Substitutions in an antibody Fv against a bacterial RNA-binding protein

The starting design is an antibody Fv whose VH and VL loops both rest on the target, an RNA-binding protein from the Terrabacteria group. None of these binders was made or assayed; all structures and outcomes are computed.

Starting design: VH: QVQLQESGPGLVKPSETLSLTCTVSGGSISSYQWSWIRQPPGKGLEWIGYITVAGKTDYNPSLKSRVTISVDTAKNQFSLNLNSVTAADTAVYYCARINLRFSDDGGAELVFGVWGQGTPVTVSS VL: DIVMTQSPLSLPVTPGEPASMSCRSSQSLLDGDGYINFDWYLQKPGQSPQLLIYLASNRASGVSDRFSGSGSGTNFTLKISRVEAEDVGVYYCMQGVQAPYTFGPGTKVDIK

Target: MIKLEIDTPYITLQQALKLSGIIGSGGSAKAILQQNLVLVNDIPEQRRGRKLIPGDQVIVFDETLLIEKSNHEH

The two are predicted to dock like this:
Amino acid sequence: MIKLEIDTPYITLQQALKLSGIIGSGGSAKAILQQNLVLVNDIPEQRRGRKLIPGDQVIVFDETLLIEKSNHEH
Amino acid sequence: QVQLQESGPGLVKPSETLSLTCTVSGGSISSYQWSWIRQPPGKGLEWIGYITVAGKTDYNPSLKSRVTISVDTAKNQFSLNLNSVTAADTAVYYCARINLRFSDDGGAELVFGVWGQGTPVTVSS
Amino acid sequence: DIVMTQSPLSLPVTPGEPASMSCRSSQSLLDGDGYINFDWYLQKPGQSPQLLIYLASNRASGVSDRFSGSGSGTNFTLKISRVEAEDVGVYYCMQGVQAPYTFGPGTKVDIK
């Protein structure tokens, strides 16, 4: 389980895959998405631009990404 | 603010292993990717490698046979080991946090967004 | 490896005047999604490098709007509209599109 903390309203699926290291910096999410290798909330997702909000879950290979809101306290 | 601080020996003998640690304060190590970069005296910057949130590593091919980067989440630290050092490994060593940055048109890039102050290492017999 | 070259290597400047420097890459810096993975870093004297420009033209947080980056393909430019004494240092370009990630040799900016 990899927790991705975001301080924006969302990040895209390709951004989450880059941030987690599932794909490299200059890499493309397109190849793995087109092969139905990625699930968003248990549903195959092929759109690299799919918006992910806090609470969304991404499953790719043997990894699970959980999108969380950055905890900002006084 | 997140702050990074390198630590380790400033002098290492040839053929020995250089071991450096980067201590992260003001933020969690578990949510980012982390890199080592070095700068020989009077010269430019050379990327050494990075470690991902998933624990996967990628190294400069010029160093790959000798380098290991690892993370200790309990201590909020990540480390560099460089085996079999020579005088060519004399440099200032920087640790850096890899940050994601966006453009308005949907672009995204990983950058070295936060750097440690650097620690000089001399390899000398 | 992608080779990054910079011109000029030394750039003497006068405070209040504009300055410009360039960087070339040996191949395209487009990532797999069509975005330019090209950055500028500034290393002030005695300090560690800091991010200045990312994605070729986007200023990092806290960077003065006197700095502007442009370029595409393999040819990139950094401009300072009005040089200040605090701008002294070495400016490094960097490609982040493929490993090994590589820096240019630097443009050293000094006050005349």

Numbering is sequential along each chain. Binder residues are marked VH or VL, and unmarked residues belong to the target. VH Gln33 hydrogen-bonds to the backbone of Lys18 and Leu19 in a target helix, with CDR-H2 and CDR-H3 packed nearby. VL meets the loop from Ser25 to Ser28 and forms salt bridges with Lys18 and Arg48. Each candidate is built from and compared with the parent, the best design so far.

What does VL D33F do, given that the aspartate bonds to Ser28 and pairs with Arg48? Predicted affinity falls, and the parent stays. The complex has no reliable pose, but a nonpolar ring plausibly suits these polar neighbours poorly.

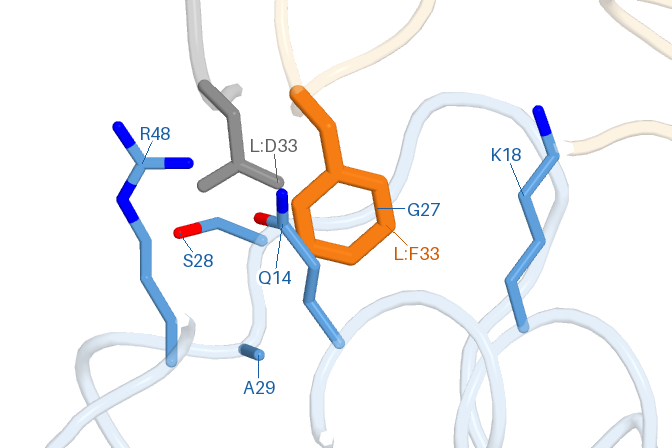
VL D33F near Ser28 and Arg48, with the old side chain gray, the new one orange and target residues blue. Throughout, dashed lines are the polar contacts of just the one model drawn; a bond that most other predictions lack is treated as absent in the text.

How does VH T52E + VH L100R fare, where the threonine touches Gly21 and the leucine lies against Gln15 and Leu19? The pair is predicted to be harmful and is dropped. Its placement is uncertain; charges may be costly at these packing sites, though neither substitution can be blamed alone.

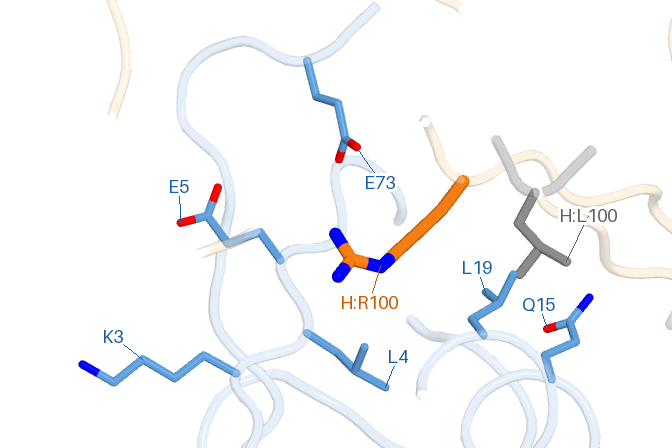
VH L100R near Gln15 and Leu19.

VH Leu110 rests on Ser25, so what follows from VH L110E? The predicted effect is negative, and leucine stays. No dependable pose emerges, but partly burying a carboxylate may cost more than it returns.

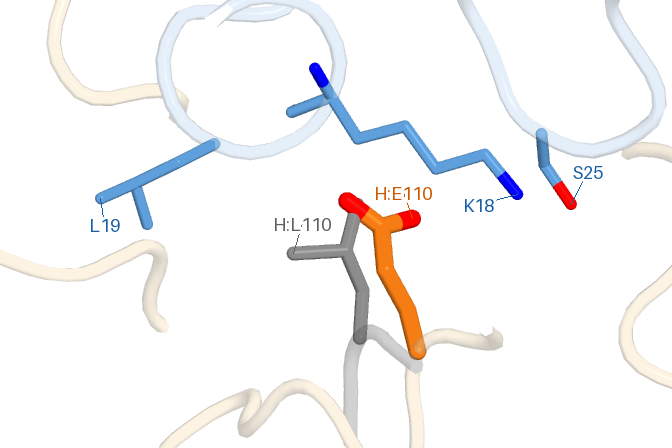
VH L110E beside Lys18, Leu19 and Ser25.

What about VH F102I, which replaces a CDR-H3 ring lying against Ile11 and Gln15? Predicted affinity rises sharply, and this becomes the parent. Isoleucine keeps only the Gln15 contact, so contacts do not explain the gain. Perhaps the smaller side chain lets the loop settle more comfortably against the helix.

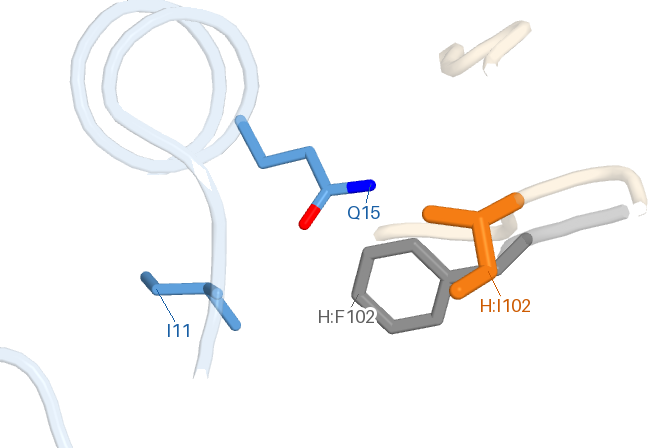
VH F102I beside Ile11 and Gln15.

What happens with VL V97S, at a CDR-L3 valine that grazes Gly26? Predicted affinity holds steady, and the parent is retained. Serine is just as peripheral. VL Asp33 gains a hydrogen bond to Gln14 while VL Gly32 loses one to Gly26, possibly an even trade.

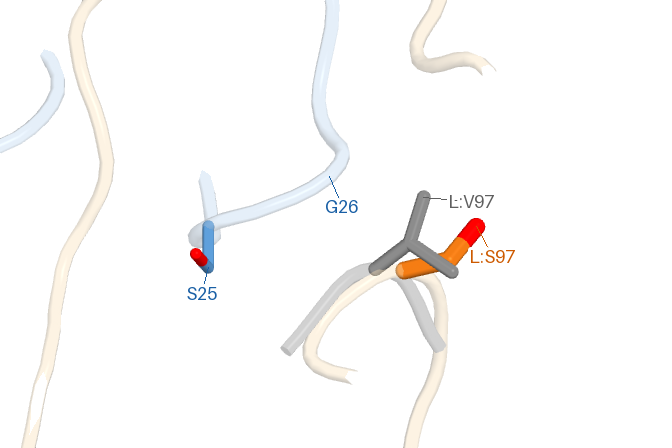
VL V97S near Ser25 and Gly26.

In CDR-L1, VL Gly32 bonds backbone to backbone with Gly26, while VL Asp33 now engages Ser28, Arg48 and the backbone of Ala29 and Lys30. What comes of VL G32S + VL D33K? The pair is predicted to be harmless but is not adopted. Serine bonds to the Gly27 backbone and touches Ser28, while lysine lies against Arg48 without a salt bridge. New hydrogen bonds from VH Ser31 and VH Tyr32 to Lys3 and Glu5 may help offset the aspartate's lost contacts.

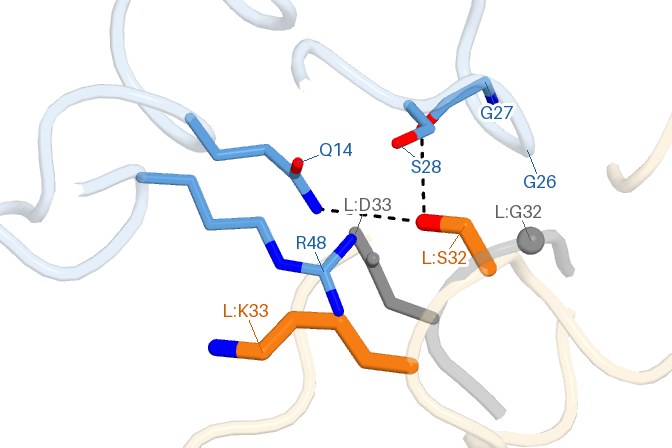
VL G32S + VL D33K near Gly27, Ser28 and Arg48, with the old binder laid onto the new pose.

How does VH G26L affect things, when this CDR-H1 glycine only brushes His72? The modelled interface is essentially unchanged, and glycine stays. Leucine also scarcely reaches His72, probably lying too far out to matter.

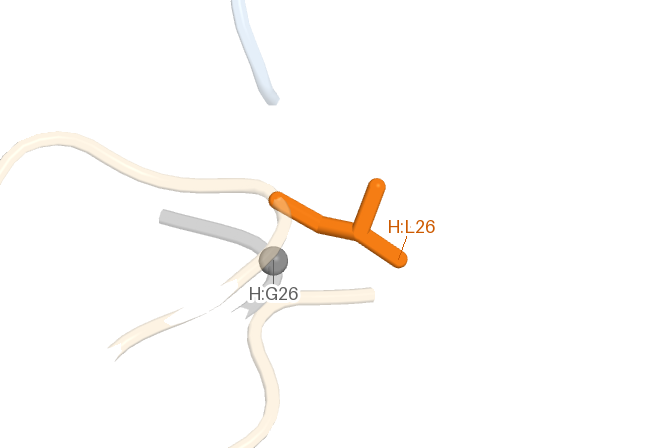
VH G26L, with no target residue close enough to draw.

VH Ala54 in CDR-H2 touches Ile2; what is the effect of VH A54F? The modelled interface improves, giving a new parent. The ring reaches Ile2, Ser20, Ile22, Glu63 and Leu65, and VH Val53 gains a backbone hydrogen bond with Ser20. Covering this largely hydrophobic patch likely outweighs the contacts that VL Asp33 loses around Ser28.

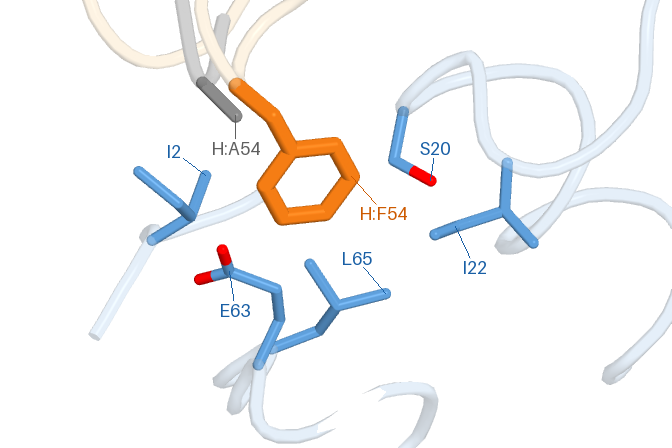
VH A54F among Ile2, Ser20, Ile22, Glu63 and Leu65.

What does VL G32S do alone, at the glycine that bonds to Gly26? It is predicted to be helpful and is carried forward. Serine keeps that backbone bond and adds a hydrogen bond to the Ser28 backbone. This may secure the two loops together, although VL Asp33 and VL Gly96 lose bonds to Ser28 and Ser25.

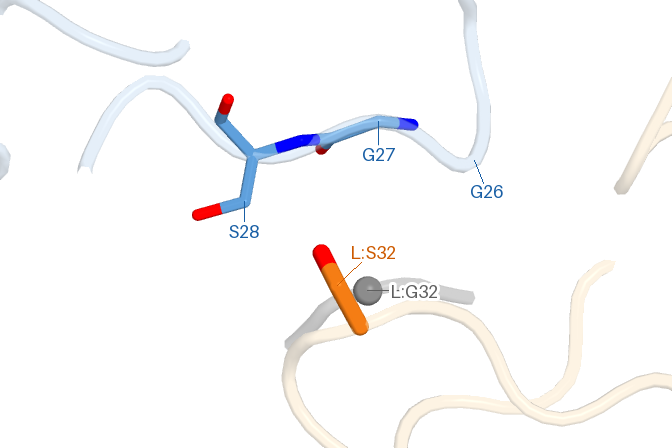
VL G32S beside Gly26, Gly27 and Ser28.

With VH Phe54 on the patch around Ile22 and VH Leu100 against Gln15, what results from VH F54L + VH L100F? Predicted affinity falls steeply, and the parent stands. Neither new residue can be placed with confidence. Leucine may underfill the patch, or phenylalanine may crowd the helix; the pair does not separate these possibilities.

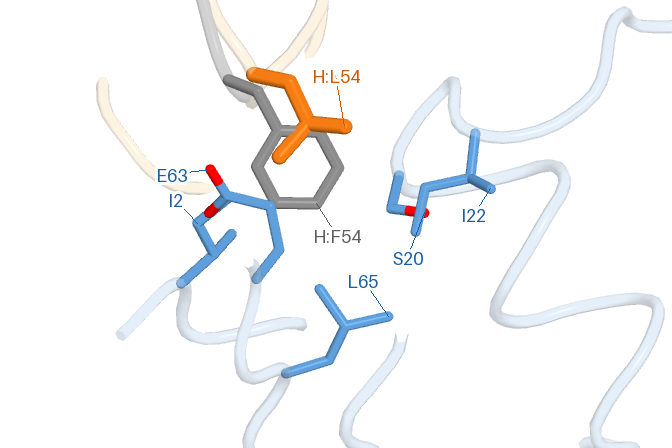
VH F54L near Ile2, Ile22 and Leu65.

How does VH S28P + VL G96R turn out, where the serine skims Glu5 and the glycine skims Ser25 and Gly26? The modelled interface deteriorates, so both are discarded. Proline meets Glu5, and arginine packs against Ser25 and bonds to it through its backbone. However, VH Leu110 and VL Ser32 lose backbone bonds to Ser25 and Gly26, suggesting that the new contacts displace more useful ones.

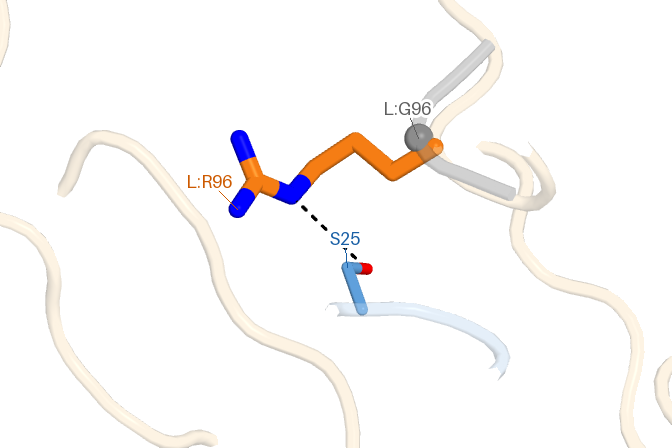
VL G96R beside Ser25.

VL Asp31 forms a salt bridge with Lys18 and touches Gly26, so what does VL D31G bring? The predicted effect is neutral, and the parent remains. Glycine makes little contact, but VL Asp33 switches its salt bridge from Arg48 to Lys18, apparently covering for its neighbour.

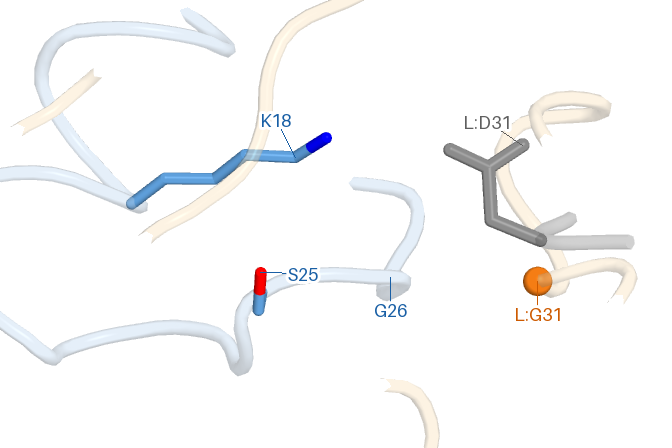
VL D31G near Lys18, Ser25 and Gly26.

What of VH V53R, at a valine that packs against Ile2 and Ser20 and shares a backbone bond with Ser20? The predicted effect is strongly negative, and valine is kept. Arginine still touches both but bonds to the Leu19 backbone instead, while VH Phe54 loses Leu65 and VH Ser31 loses its bond to Lys3. A long, charged side chain probably disturbs the packing around this hydrophobic patch.

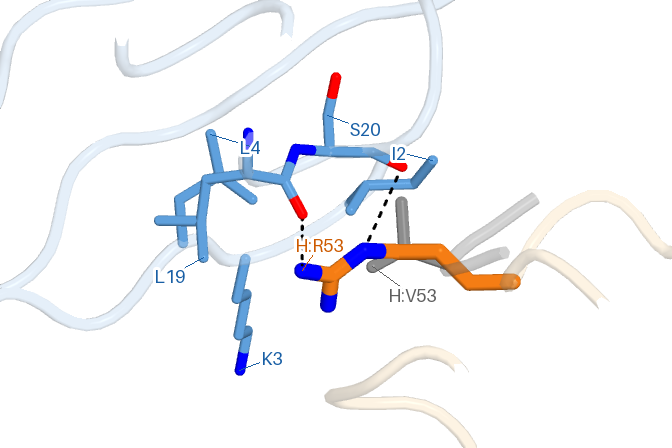
VH V53R near Ile2, Leu19 and Ser20.

Where does VH G27D + VL D31W lead, replacing a glycine that hardly reaches His72 and the aspartate paired with Lys18? The modelled interface deteriorates badly, and the candidate is set aside. VH Asp27 finds no steady partner. Tryptophan bonds to the Gly26 backbone and covers Gly26 and Gly27, but the salt bridge goes, as do the bonds from VL Ser32 to Gly26 and Ser28. Since glycine is tolerated at VL position 31, bulk seems a likelier problem there than lost charge, though the VH substitution may contribute.

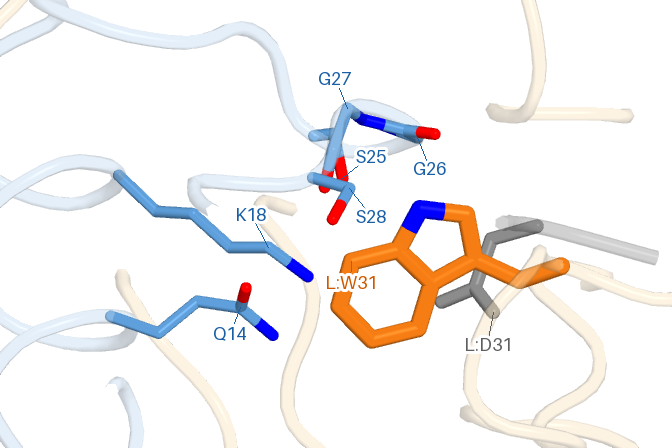
VL D31W near Lys18, Gly26, Gly27 and Ser28.

VH Ala108 touches Gln15 and bonds through its backbone to Lys18, while VL Asn37 sits at the fringe of Ser25 and Gly26. What does VH A108S + VL N37L do? Predicted affinity rises, and both are kept. Serine preserves the alanine's contacts and adds a side-chain hydrogen bond to Lys18, while leucine stays peripheral. The new bond may outweigh the loss of those from VL Ser32 to Gly26 and Ser28, but neither substitution is tried alone.

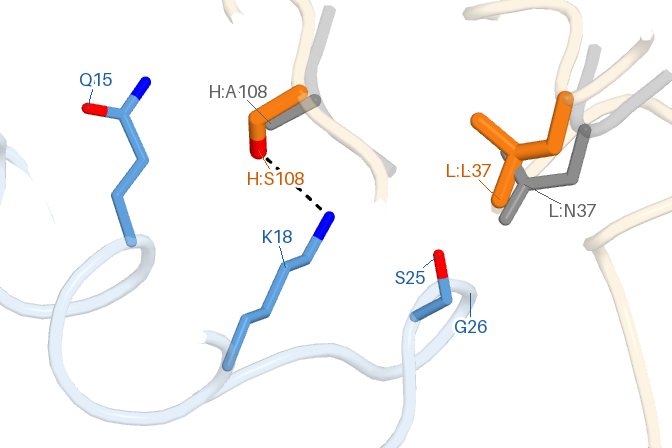
VH A108S + VL N37L near Gln15, Lys18, Ser25 and Gly26.

The best design overall carries VH A54F + VH F102I + VH A108S + VL G32S + VL N37L. Its interface is modelled with confidence, and its predicted affinity is far above that of the start.

Final design: VH: QVQLQESGPGLVKPSETLSLTCTVSGGSISSYQWSWIRQPPGKGLEWIGYITVFGKTDYNPSLKSRVTISVDTAKNQFSLNLNSVTAADTAVYYCARINLRISDDGGSELVFGVWGQGTPVTVSS VL: DIVMTQSPLSLPVTPGEPASMSCRSSQSLLDSDGYILFDWYLQKPGQSPQLLIYLASNRASGVSDRFSGSGSGTNFTLKISRVEAEDVGVYYCMQGVQAPYTFGPGTKVDIK

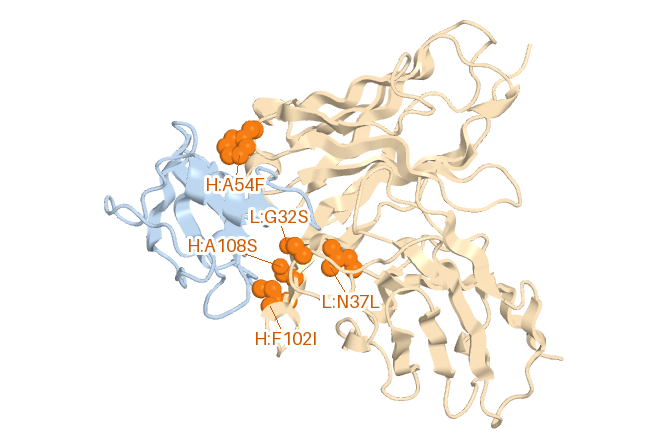
The final complex, with the target pale blue, the binder pale orange and side chains that differ from the start as orange spheres.

Against this target, the predictions favor an aromatic ring at VH 54 over Ile2, Ile22 and Leu65, with compact valine beside it at VH 53. Along the helix they favor aliphatic side chains at VH 100, 102 and 110, especially isoleucine over phenylalanine at 102, with VH Gln33 bonding to the target backbone. Serine at VH 108 suits Lys18, though its benefit is seen only alongside VL Leu37.

Around the Ser25 to Ser28 loop and Arg48, the predictions favor small polar residues, such as VL Ser32 and VL Asp33, although neither original salt bridge appears indispensable. They argue against arginine at VH 53, glutamate at VH 110 and phenylalanine at VL 33. On the weaker evidence of paired substitutions, they also discourage bulky replacements at VH 100, VL 31 and VL 96, even where these add contacts.